# Designing a nanobody against a thiamine-binding protein domain

The target is a thiamine-binding protein domain-containing protein from Bacteroidota.

Target sequence: MEKQVTAEMSFFPVQTGDYKSEINKAIEIIRGFNLEYKIGLLSTTVRGDQTLIFKMVYKVFSSMDEQCKFVLSVKYSNLPL

Starting nanobody, numbered sequentially along the chain: QVQLQESGGGLVQAGDSLRLSCTTSGSISSFYAIGWFRQAPGEEREFGASIFSDGRTEYADSVKGRFTISRDNAKNTVYLQMNSLKAEDTAVYYCAAEEISRSTGFVSFPYWGQGTQVTVSS

Every structure and outcome here is a computed prediction, with no measured affinity behind it.

## Around the target's R31

What happens with F52→L in the binder's CDR2?

Prediction: The design ranks far lower than the start, which remains the current lead. F52 only grazes the target's helix residue R31, yet with leucine there is no reliable binding arrangement. So faint a contact hardly explains the drop; the ring may help shape the loop.

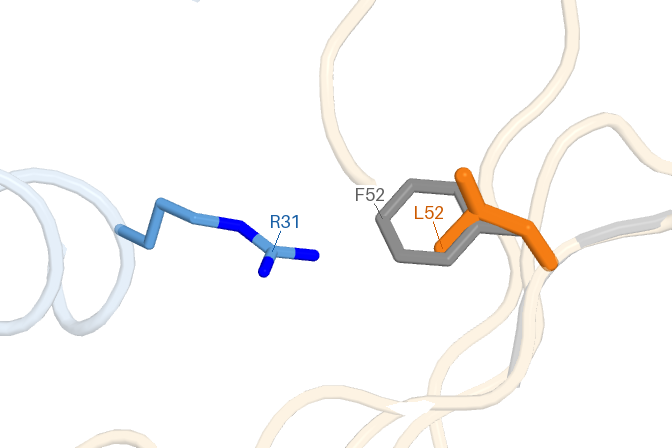
F52→L laid onto the starting pose beside target R31, with the old side chain gray, the new one orange and the target blue. Here and below, any dashes link polar atoms that lie close in one sampled model; only those that persist from model to model count as bonds in the text.

How does Y32→R/F106→W/F109→W, spanning CDR1 and CDR3, fare?

Prediction: It ranks higher and becomes the current lead. Binder Y32 only brushed target Y37, whereas R32 hydrogen-bonds to it, despite lying near the like-charged target R31. W106 keeps the phenylalanine's contacts with target E36, Y37, K38, T45 and R47, and adds V46. W109 trades contacts with target N34, L35 and Y37 for a hydrogen bond to R31's backbone, which a phenylalanine ring cannot donate. No single swap can claim the gain.

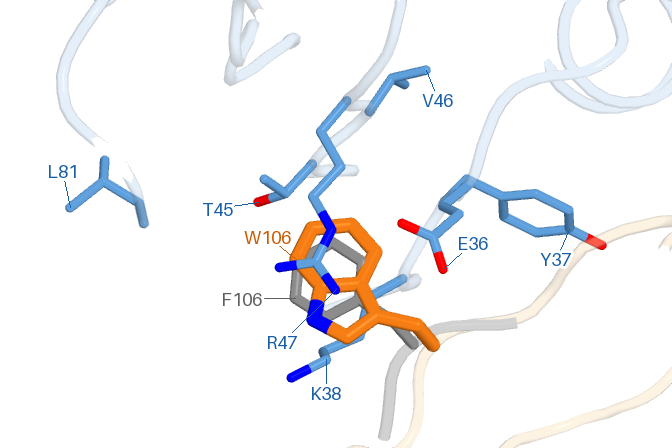
F106→W among target E36, Y37, K38, T45, V46 and R47.

What about S50→G in CDR2 with E98→L/S108→A in CDR3?

Prediction: The design ranks far lower, with no dependable pose. In the current lead, binder S50 hydrogen-bonds to target R31, E98 makes a salt bridge with R31 and a hydrogen bond to Y37, and S108 rests against target E36. The swaps strip all these polar groups at once, so their separate costs are unknown.

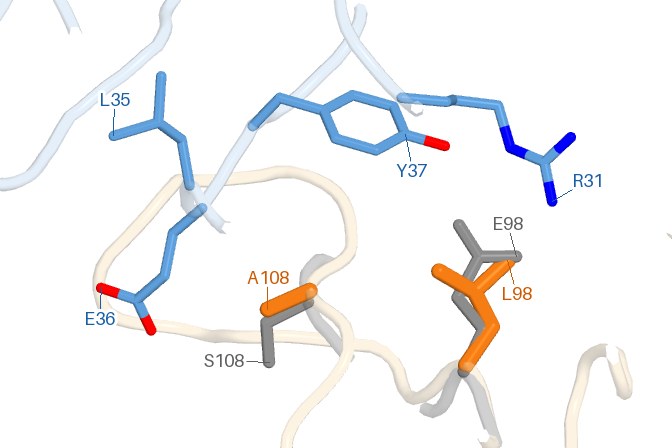
E98→L/S108→A laid onto the earlier pose near target R31, L35, E36 and Y37.

Can S50→Y alone keep a hydroxyl working at this spot?

Prediction: This ranks far lower, and no convincing complex forms. Tyrosine carries its hydroxyl on a long, rigid ring, probably too bulky for the place from which serine reaches target R31.

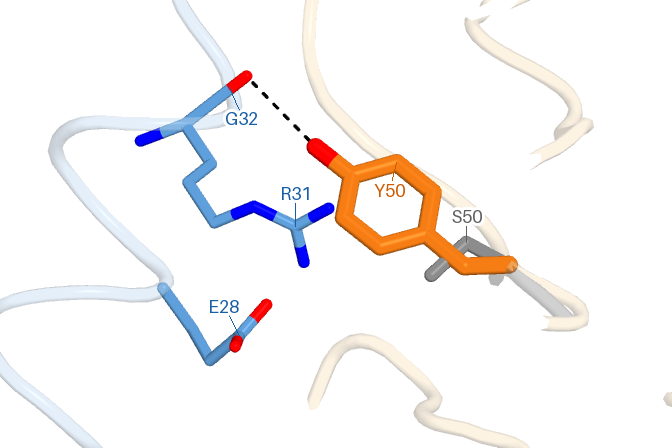
S50→Y near target E28, R31 and G32.

## CDR3 and the neighboring loops

Does one extra carbon matter, as in V107→I in CDR3?

Prediction: The swap ranks higher and joins the current lead. Both residues make a backbone-to-backbone hydrogen bond with Y37, on a target strand, and lie against that residue. The contacts are unchanged, but isoleucine plausibly covers the ring better while keeping the branched shape that suits a strand.

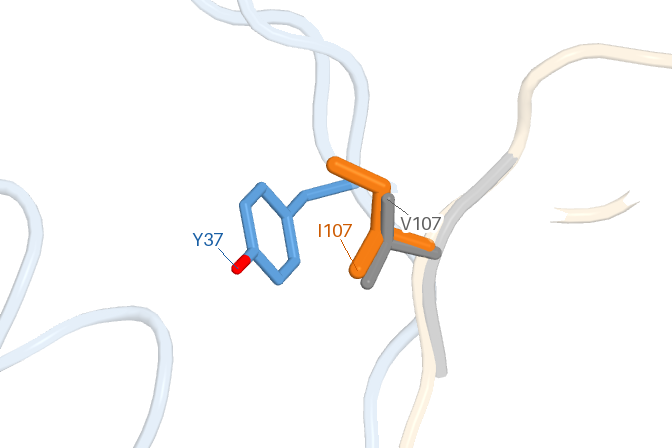
V107→I beside target Y37.

What comes of A33→S in CDR1 with G105→Q in CDR3?

Prediction: The design ranks about level, and neither swap is kept. Binder S33 turns a faint touch on target R31 into a hydrogen bond. Q105 leans on target K38, where glycine only skimmed Y37 and K38. Added contacts need not pay, perhaps because polar groups give up water to make them.

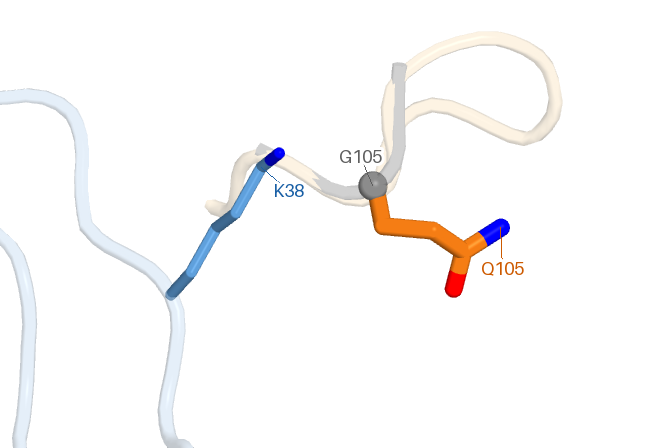
G105→Q beside target K38.

How does adding a hydroxyl with F52→Y turn out?

Prediction: It ranks far lower. Binder F52 now lies against target R31, but the tyrosine version finds no trustworthy pose in this background. The contacts do not explain why.

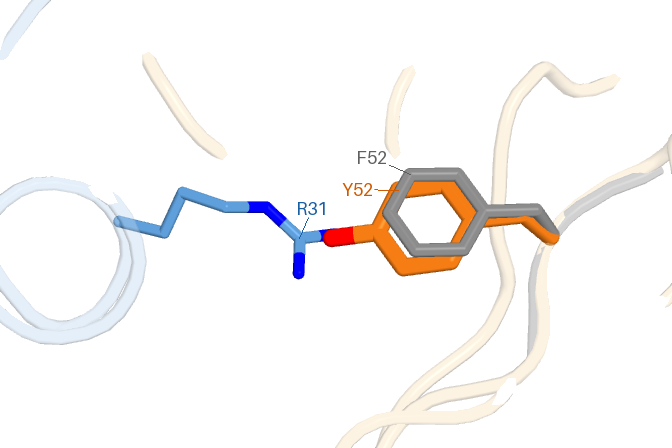
F52→Y laid onto the earlier pose beside target R31.

And S50→M/E98→S?

Prediction: Far lower is where this pair ranks, with its placement uncertain. Methionine lacks the hydroxyl that binder S50 offers target R31, and serine lacks the charge and reach of binder E98. Either loss could be responsible.

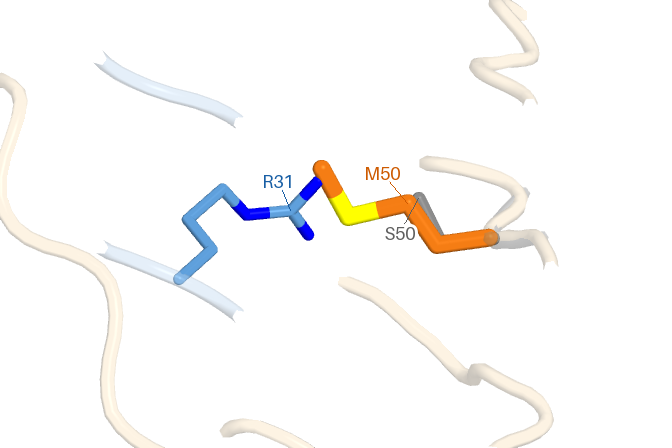
S50→M laid onto the earlier pose beside target R31.

## Near the target's E28 and E36

What if the binder sheds two acids, with E58→Y in CDR2 and E99→Q in CDR3?

Prediction: The design ranks higher, and the current lead takes both swaps. Binder E58 made a salt bridge with target R31 but also pressed against the like-charged target E28. Y58 gives up the bridge and rests on E28 without repulsion, which may be the better bargain. Position 99 has no lasting target contact either way, though its share cannot be separated.

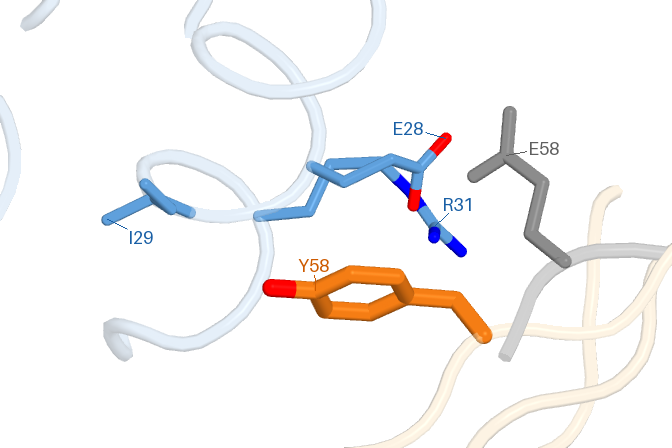
E58→Y near target E28, I29 and R31.

Where does R32→Y/Y58→N/I107→T land?

Prediction: It ranks lower than the current lead. Back as tyrosine, binder residue 32 loses its hydrogen bond to target Y37 and only grazes Y37 and R31. N58 stays against target E28 and adds a hydrogen bond, while T107 keeps its backbone bond and contact with Y37. The lost bond or the smaller nonpolar surfaces at 58 and 107 may outweigh the addition.

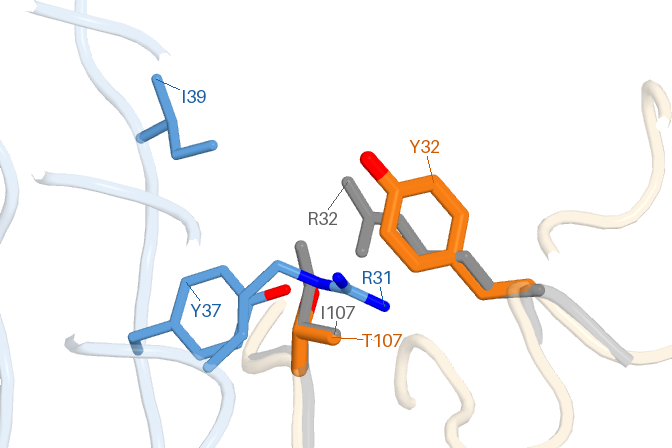
I107→T/R32→Y near target R31, Y37 and I39.

What follows from R32→Q/S108→D?

Prediction: The pair ranks far lower and yields no credible docking. Glutamine removes a positive charge near target R31 but may not reach Y37 as binder R32 does. Aspartate puts a negative charge where binder S108 meets target E36, a likely source of repulsion.

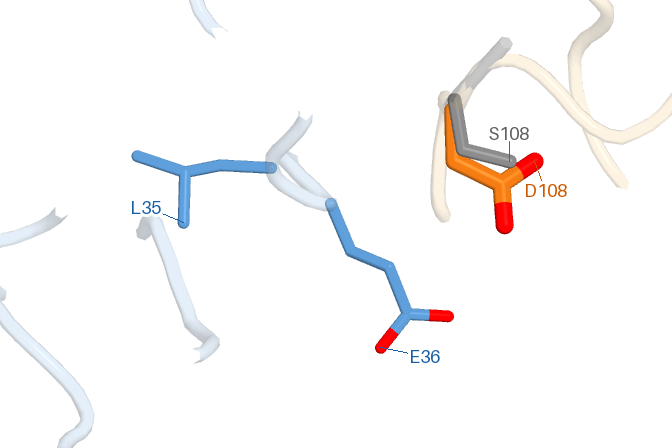
S108→D beside target L35 and E36.

How about the opposite charge there, in S50→P/S108→R?

Prediction: This design also ranks far lower. Binder R108 keeps the contact with target E36 and adds a salt bridge. P50, however, loses the hydrogen bond to target R31 and merely brushes E28. Proline might also distort the binder's backbone, so arginine's own effect stays unclear.

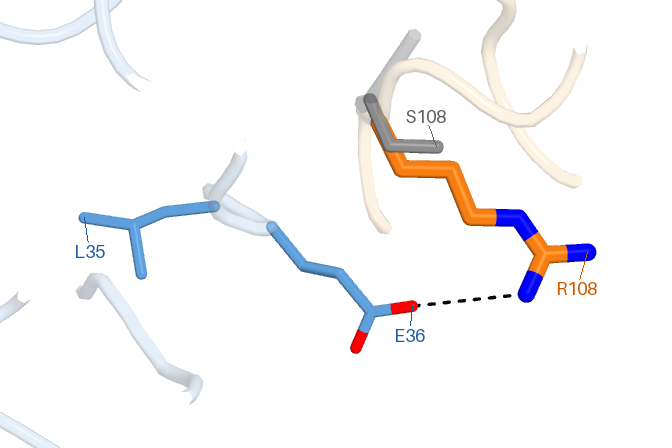
S108→R beside target L35 and E36.

What does F52→Y do now that the binder carries Y58 and Q99?

Prediction: The ranking is essentially unchanged, so the swap is not kept. Where F52 lay against target R31, Y52 contacts and hydrogen-bonds to both E28 and R31. Meanwhile, binder framework residue E44 loses touch with target K55. The contrast with the earlier F52→Y suggests that the surroundings matter, perhaps through the acid removed from nearby position 58.

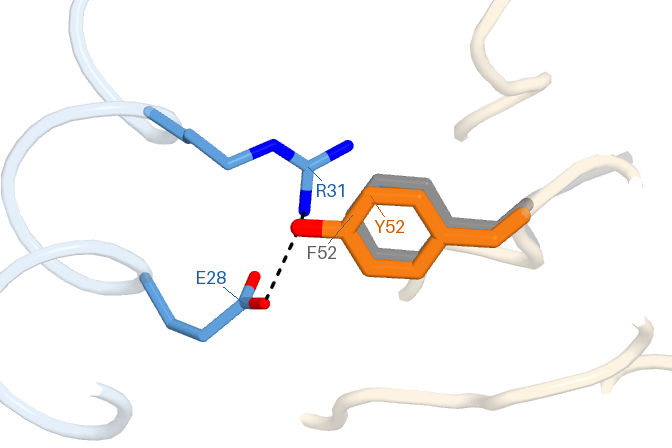
F52→Y beside target E28 and R31.

## The loops facing R31 and Y37

How does E98→D/S108→M fare in CDR3?

Prediction: It ranks far lower, without a settled pose. Aspartate keeps binder E98's charge but is one carbon shorter, possibly too short to engage both target R31 and Y37. Methionine may instead crowd target E36; the pair cannot distinguish these explanations.

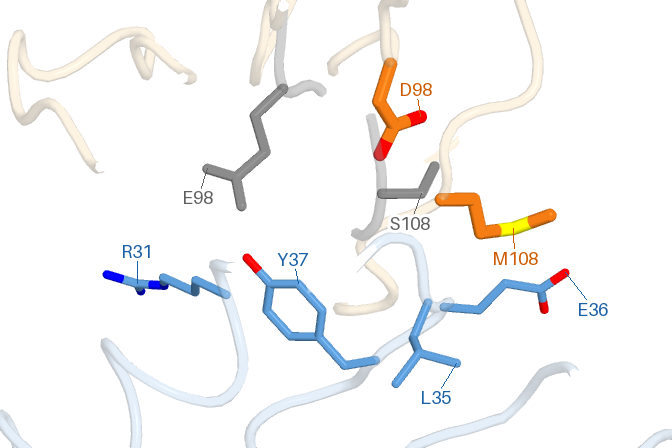
S108→M/E98→D near target R31, L35, E36 and Y37.

What about G105→D/W109→V in the same loop?

Prediction: The design ranks far lower, and its position on the target is unresolved. Valine's side chain cannot replace binder W109's hydrogen bond to the backbone of target R31. Aspartate also adds charge and restricts the backbone where G105 skimmed target Y37 and K38.

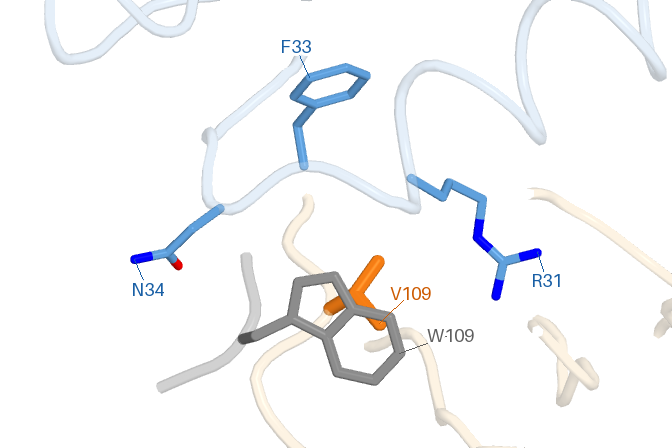
W109→V near target R31, F33 and N34.

What happens when F52→Y comes with P110→A in CDR3?

Prediction: Together they rank higher and enter the current lead. Binder Y52 again extends phenylalanine's contact with target R31 into hydrogen bonds and contacts with both E28 and R31. Position 110 makes no persistent target contact before or after. Since F52→Y alone was neutral in this background, P110→A appears to make the difference, perhaps by letting CDR3 relax. It is untested without Y52.

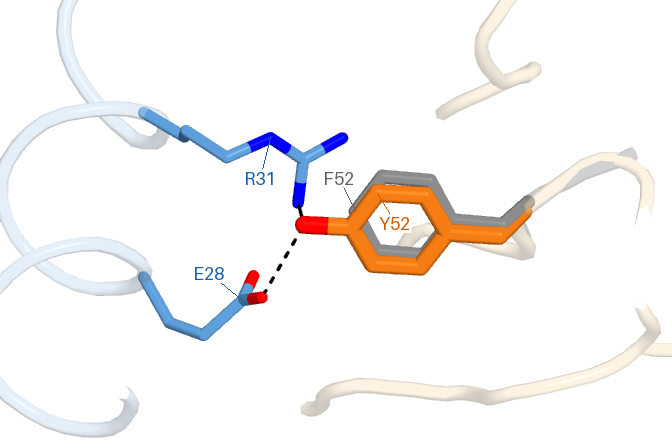
F52→Y beside target E28 and R31.

How does a larger side chain in CDR1, A33→L, do?

Prediction: It ranks lower and is dropped. Leucine, like alanine, only grazes target R31. Binder E98 gains contact with target Y37, but the hydrogen bonds from binder R32 to Y37 and binder S50 to R31 disappear. The extra bulk seems to displace its neighbors.

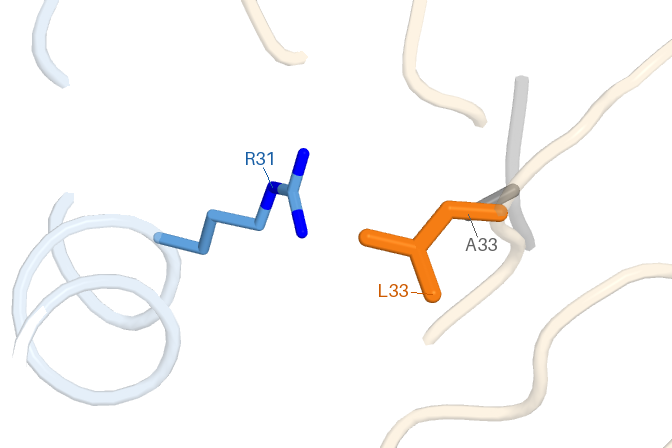
A33→L beside target R31.

## What this target wants

The best design carries Y32→R/F52→Y/E58→Y/E99→Q/F106→W/V107→I/F109→W/P110→A. It ranks far higher than the start, with a confidently predicted interface.

Its sequence: QVQLQESGGGLVQAGDSLRLSCTTSGSISSFRAIGWFRQAPGEEREFGASIYSDGRTYYADSVKGRFTISRDNAKNTVYLQMNSLKAEDTAVYYCAAEQISRSTGWISWAYWGQGTQVTVSS

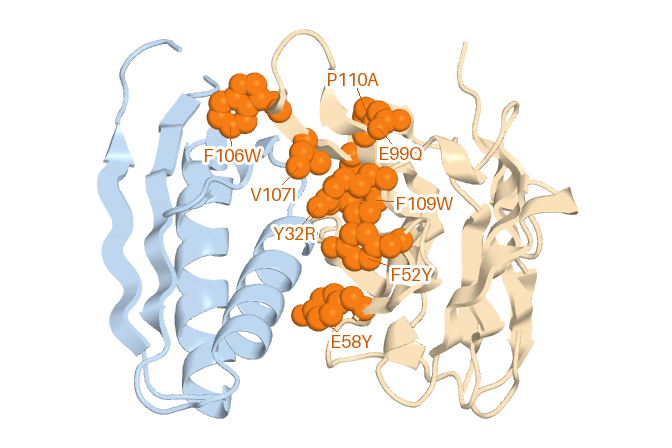
The whole final complex, with the target pale blue, the binder pale orange and the side chains that differ from the start as orange spheres.

The predictions favor surrounding target R31 with polar partners: a small serine at binder position 50, a full-length glutamate at 98 and a tryptophan at 109 bonding to its backbone. Beside target E28 they favor uncharged aromatics, Y58 and Y52, with the latter's gain seen only alongside A110.

Along the target strand from E36 to K38, they favor a large aromatic at binder 106 and a branched hydrophobic residue at 107, whose backbone pairs with Y37. Binder R32 and E98 also hydrogen-bond to Y37, and T104 makes a backbone hydrogen bond with K38. In the framework, binder E44 forms a salt bridge with target K55, while F47 and W112 rest against target G32 and N34.

The predictions discourage bulk at binder 33 or 50, leucine at 52 and, more tentatively, an acid facing target E28. Every design replacing binder S50, E98 or S108 ranks far lower, although only S50 was changed alone. An added hydrogen bond or salt bridge is best judged together with the contacts given up for it.